Redesigning a nanobody against a polyketide synthase subunit

The target is a polyketide synthase subunit from Burkholderia gladioli.

Target sequence, possibly a single domain of the subunit: MMQTTLAAVQPDTEKALEIQNWMIAYLVKQSGIDYAEINLDKEFIDYGFDSAAALRMVGDLEDYLERKLSPSLPYEYPTVAQLSRALAVGR

Starting nanobody, numbered sequentially rather than by an antibody scheme: QVQLVESGGGLVQPGGSLRLSCAASGSISRILAIGWYRQAPGKQRELVAHIASLGGTDYADSVKGRFTISRDNAKNTVYLQMNSLKPEDTAVYYCNELGVVVRGGGGITLEPGESWGQGTQVTVSS

A model of the two together, with the target as the first chain:
Amino acid sequence: MMQTTLAAVQPDTEKALEIQNWMIAYLVKQSGIDYAEINLDKEFIDYGFDSAAALRMVGDLEDYLERKLSPSLPYEYPTVAQLSRALAVGR
Amino acid sequence: QVQLVESGGGLVQPGGSLRLSCAASGSISRILAIGWYRQAPGKQRELVAHIASLGGTDYADSVKGRFTISRDNAKNTVYLQMNSLKPEDTAVYYCNELGVVVRGGGGITLEPGESWGQGTQVTVSS
């Protein structure tokens, strides 16, 4: 079986993993939850995020990524997996 | 993985203190977490403490209140301040990255990197 060697080193994949790691650390710090309770496909609302928490996260992401972000992003991409990939490609 | 080098171990009397350093060859600001482990003779390596990129910390029950993990991103270094040392703290201490391993269904676990440094020996004299 041919593996994914053609996609082994993609800048967007590395960037998505970095953003994913940041978001995992953020959820642990802000929500006070154990790493074992984190799921990459779990929606932010299911972690107890309200509108203020979502806006705060967008602001903190802007600081980390050093670029402007739409405040609608956590609603368009409501999981760590979806949002980290969207951010990696420039959304 | 970033290369990590442990230092700061030594021989100390019970009740004494030591500060261990985990110096990285590159930036640690984007690493999810860095952990300190220890391995006593004949025992399995165990996680002692870890610190996440945004500052969250966690400790093994056996060291809570005595050990403090901290990070200095400007120096690319993670520290383990060890106070009130006991003979049972005698071990080789290692630091390593902690990375995400995705389980089925989207869950995660934190696992150490595959490579380990030489470690730094801590000996608490009985």

Every structure and binding outcome here is a prediction, and nothing has been measured.

The first candidate carries G56V in the nanobody's CDR2, and predicted affinity rises. Glycine makes no consistent contact with the target, whereas valine rests against the target's V28 and K29. A small hydrophobic side chain probably suits both V28 and the hydrocarbon stem of the lysine. This candidate becomes the incumbent, the design on which further substitutions are made.

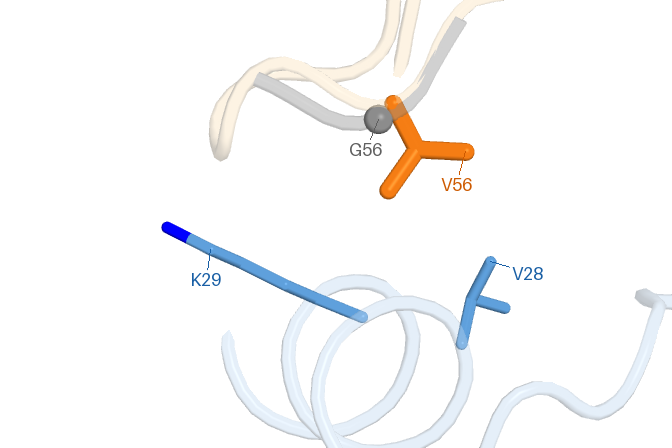
G56V beside target V28 and K29, with the old side chain in gray, the new one in orange and target residues in blue. The close-ups each come from a single predicted structure, whose polar contacts are dashed; the discussion ignores those that don't recur across predictions.

With L110A in CDR3, predicted affinity falls sharply. Alanine still meets target Y35, as leucine does, and the binder gains contacts from V100 to target I24 and from I108 to Y35. These apparently cannot make up for the smaller nonpolar surface offered to the tyrosine. L110 stays.

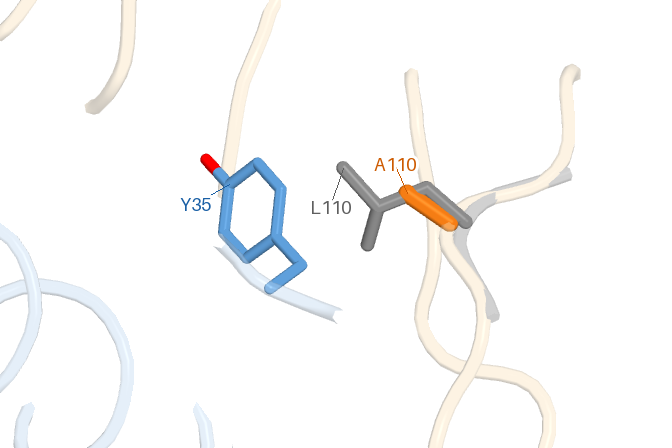
L110A next to target Y35.

D58K in CDR2 is predicted to be harmless, though no real help. The aspartate has no regular partner, while the lysine forms a salt bridge with target D34. Exposed charge pairs often gain little over their interactions with water, which may be the case here. The incumbent keeps D58.

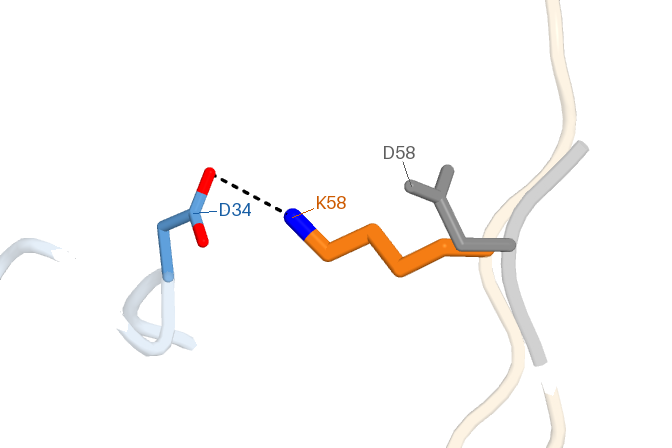
D58K and target D34.

The next candidate makes the CDR2 substitution L54I, and the modelled interface deteriorates. Leucine lies against target A25 and Y26 and has a backbone hydrogen bond to K29. Isoleucine touches the same residues without that bond, and binder V56 loses contact with target V28. Branching closer to the backbone may change how the loop sits on this helix. Leucine is retained.

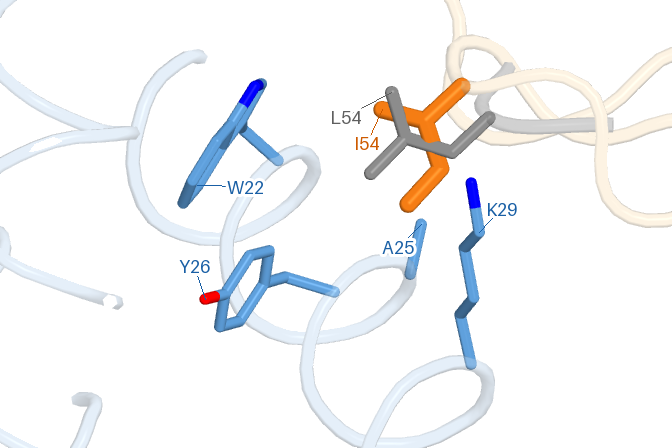
L54I among target W22, A25, Y26 and K29.

Combining R30N in CDR1 with G106K in CDR3 is predicted to be very harmful. In the incumbent, R30 forms a salt bridge with target E18, and the backbone of G106 hydrogen-bonds to that of target L40. The candidate cannot be placed reliably on the target, so its contacts are unknown. Losing the charge pair or crowding the backbone bond could each matter, and neither substitution is kept.

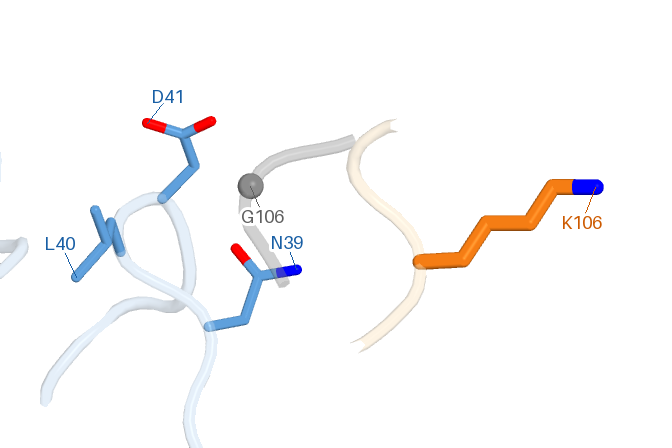
G106K overlaid on the incumbent's pose, near target N39, L40 and D41.

Predicted affinity decreases with L32V in CDR1. Leucine reaches target N21, I24, A25 and Y35, but the shorter valine reaches only N21. New contacts elsewhere, from binder R30 to target Y64 and from binder V100 to target I24, do not compensate. Leucine's length seems necessary to span this patch, and it stays.

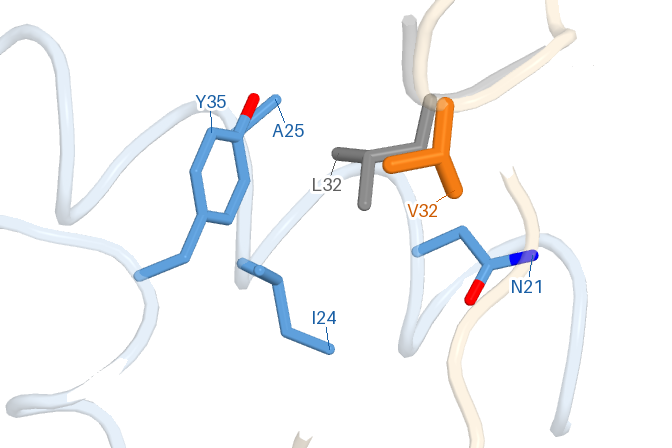
L32V with target N21, I24, A25 and Y35.

I108P puts a proline in CDR3, and the modelled interface deteriorates badly. Isoleucine nestles among the target's hydrophobic I24, I38 and L40, while the proline candidate has no dependable binding pose. Proline offers less reach and constrains the backbone, so it may spoil both the packing and the shape of the loop. The incumbent stands.

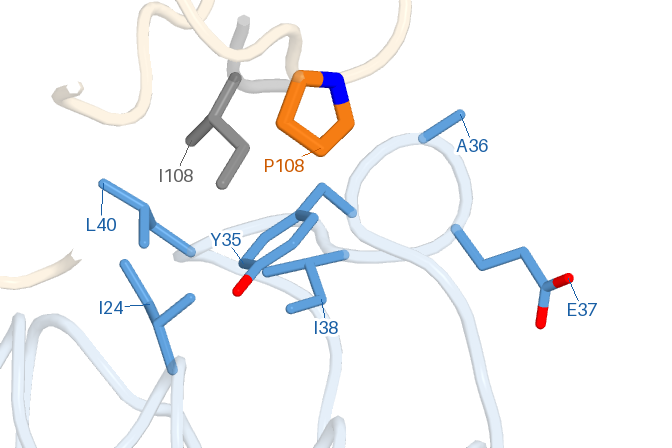
I108P superimposed on the incumbent's pose, with target I24, Y35, I38 and L40 among the residues drawn.

When G106F is tried alone, predicted affinity falls steeply. Glycine's backbone hydrogen bond with target L40 disappears, the phenylalanine only grazes target N39, and the nanobody shifts position. The loop probably needs glycine's small size or flexibility to bring the two backbones together. G106 remains.

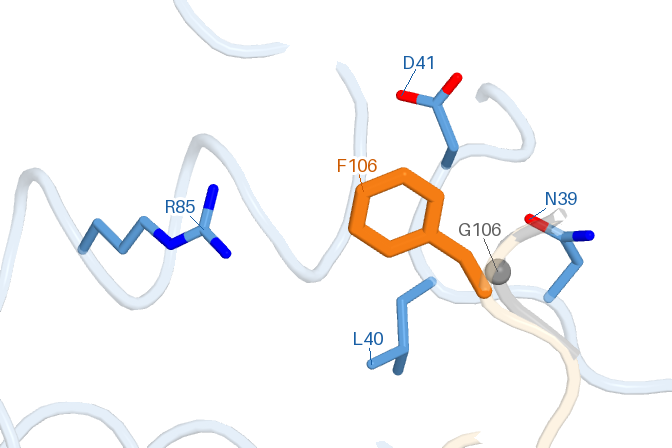
G106F with target N39, L40, D41 and R85.

Pairing I31V in CDR1 with L98I in CDR3 is predicted to be helpful. Neither original residue has a stable contact with the target. Afterwards, V31 just brushes target N21 and I98 still has no partner, but binder R30 gains a backbone hydrogen bond to N21 and binder V100 settles against target I24. The benefit may come indirectly through loop positioning, and it cannot be assigned to either substitution alone. Both join G56V in the new incumbent.

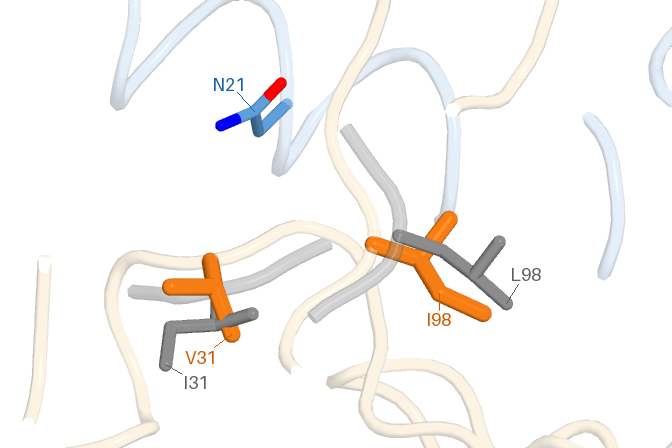
I31V and L98I, shown with target N21.

S53N in CDR2 leaves predicted affinity essentially unchanged. Serine skims target A25, and asparagine makes similarly faint contact with A25 and W22. The position appears to lie at the rim of the interface, where neither side chain contributes much. Serine is kept.

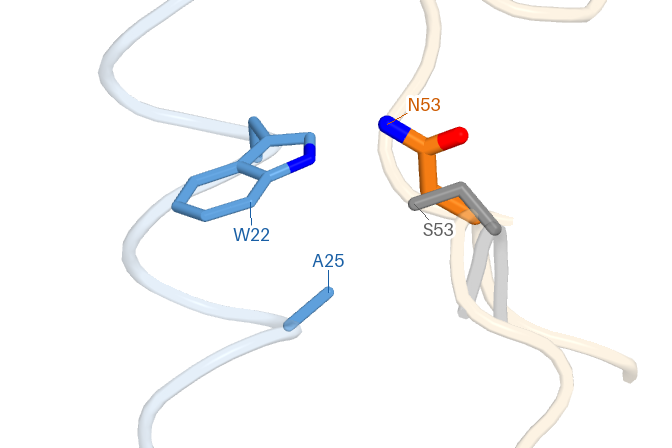
S53N near target W22 and A25.

The CDR3 substitution V100S brings a large decrease in predicted affinity. Valine's nonpolar contact with target I24 is exchanged for a hydrogen bond from serine to target N21. That bond has to compete with water, and it seems a poor replacement for covering a hydrophobic side chain. The candidate is set aside.

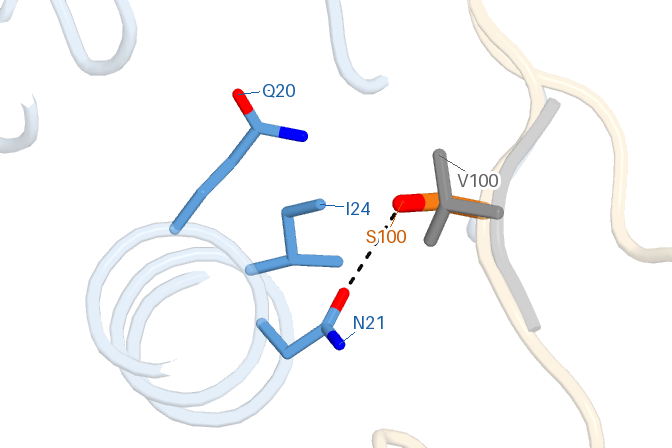
V100S alongside target Q20, N21 and I24.

S53G and L110F come together in the next candidate, and the modelled interface deteriorates markedly. Glycine keeps serine's light touch on target A25, and phenylalanine takes over leucine's contact with target Y35. Binder V56 now also meets Y35, while binder L32 loses A25. The larger ring may disturb neighbouring packing, or the glycine may loosen CDR2, but the effects cannot be separated. Neither is carried forward.

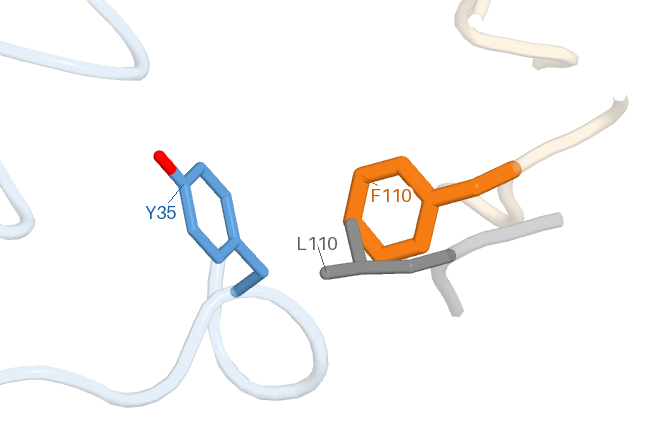
L110F beside target Y35.

With R103M and I108H, both in CDR3, predicted affinity falls a long way. R103 has no persistent target contact in the incumbent, whereas I108 sits against target I24, I38 and L40. No trustworthy pose emerges for the candidate. A polar histidine in that hydrophobic cluster is a plausible cause, although R103M is never tested alone. Both are dropped.

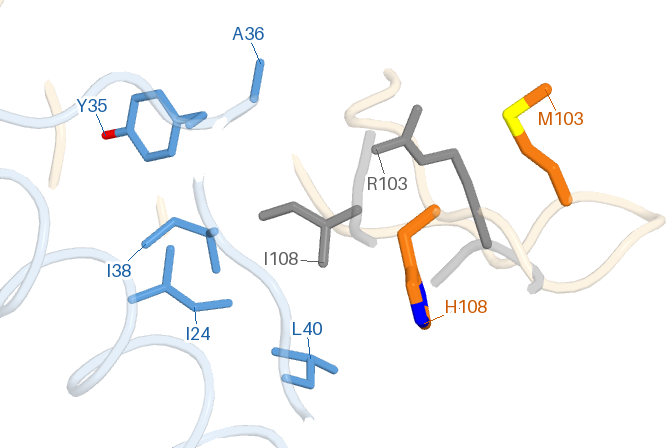
I108H and R103M overlaid on the incumbent's pose, with target I24, Y35, A36, I38 and L40.

H50L in CDR2 is predicted to be strongly harmful. Histidine leans against target Y35 in the incumbent, and leucine hardly reaches it. A flat, polar ring may fit this side of the tyrosine better than a branched aliphatic chain does, so extra hydrophobicity is no guarantee of a gain. H50 stays.

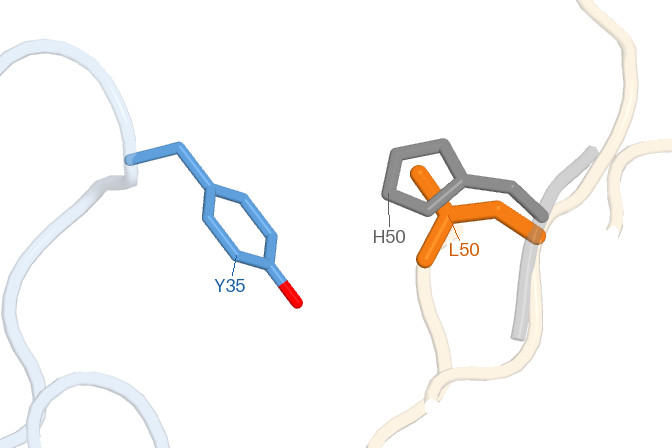
H50L and target Y35.

R30K makes little difference to predicted affinity. Lysine preserves arginine's packing against target E18 and its backbone hydrogen bond to target N21, but lacks the salt bridge to E18. That bridge therefore looks dispensable, at least while a long, positively charged side chain remains. The incumbent retains arginine.

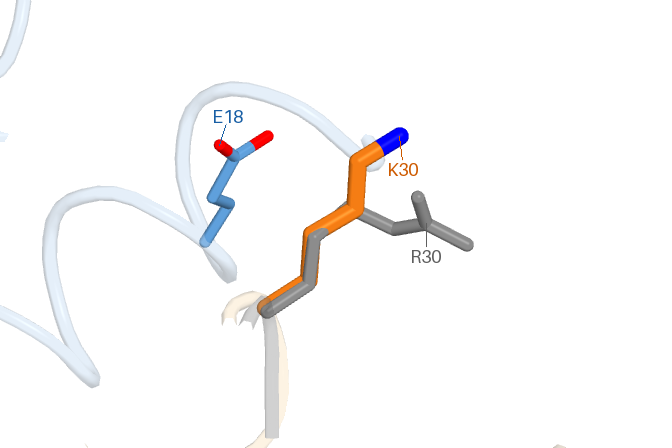
R30K next to target E18.

Under L110Q, predicted affinity decreases greatly. Glutamine still lies against target Y35, but binder L32 loses its contact with target A25. Alanine, glutamine and phenylalanine (the latter alongside S53G) all touch Y35 in candidates that fare poorly, which suggests that leucine's particular shape and nonpolar surface matter more than contact alone. Leucine is kept.

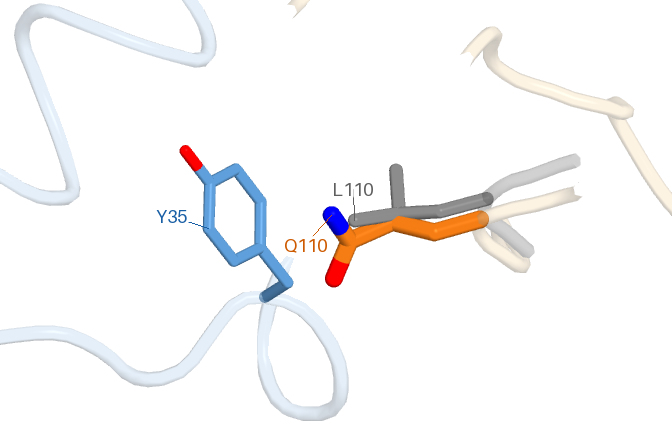
L110Q with target Y35.

V100F places an aromatic ring in CDR3, and the modelled interface improves. Where valine contacts only target I24, phenylalanine extends to Q20 and L40 as well. There seems to be room here for more nonpolar surface, a reading that also fits the loss with the small, polar serine. This candidate becomes the incumbent.

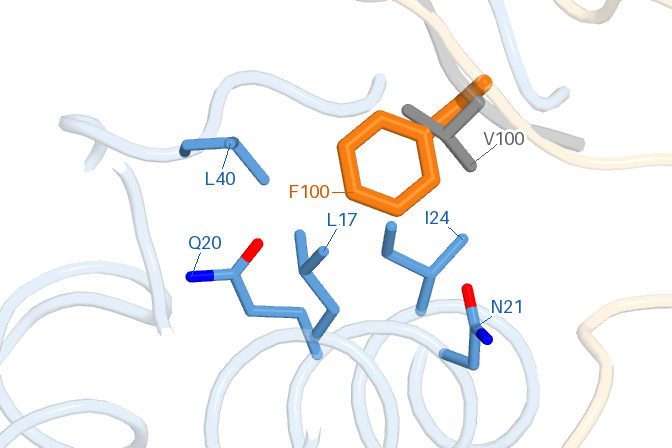
V100F amid target L17, Q20, N21, I24 and L40.

A candidate with L32K and G106L sees predicted affinity fall heavily. In the incumbent, L32 spans target N21, I24, A25 and Y35, and G106 makes its backbone bond with target L40. The new pose is too uncertain to read contacts from. A charge on a largely nonpolar patch and a bulky replacement for glycine are both plausible causes, and neither substitution is adopted.

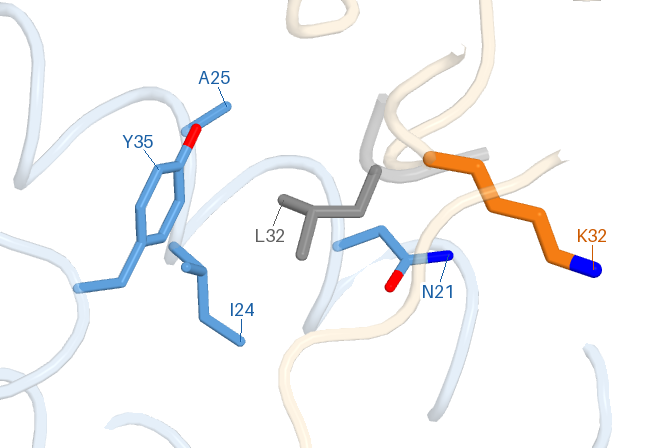
L32K superimposed on the incumbent's pose, with target N21, I24, A25 and Y35.

The best design overall carries I31V, G56V, L98I and V100F. Its predicted affinity is far higher than the starting nanobody's, and its interface is modelled with confidence.

Final sequence: QVQLVESGGGLVQPGGSLRLSCAASGSISRVLAIGWYRQAPGKQRELVAHIASLGVTDYADSVKGRFTISRDNAKNTVYLQMNSLKPEDTAVYYCNEIGFVVRGGGGITLEPGESWGQGTQVTVSS

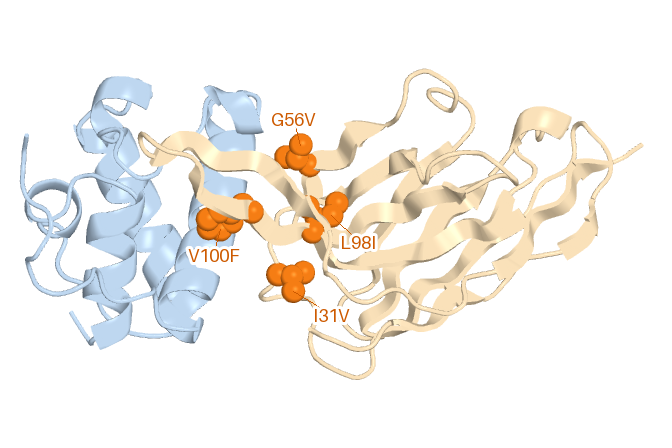
The whole final complex, with the target in pale blue, the binder in pale orange and the side chains that differ from the start as orange spheres.

The predictions favor a binder that covers the target's helical face around I24, A25 and V28, together with Y35, I38 and L40, using closely fitted hydrophobic side chains. On the nanobody, that means leucine at 32, 54 and 110, isoleucine at 108, valine at 56 and phenylalanine at 100, with the unvaried V102 also resting on target L40. Histidine is preferred to leucine at binder position 50, and V31 and I98 are supported only as a pair.

Around that core, the predictions favor glycine at binder position 106, whose backbone bonds to target L40 while the neighbouring G105 bonds to target N39. Either arginine or lysine serves at binder position 30, facing target E18, and the substitutions tried singly at 53 and 58 offer no advantage. The changes to avoid, by these predictions, are shortening the core hydrophobic side chains or making them polar, altering the branching at 54, putting proline at 108 and adding bulk at 106.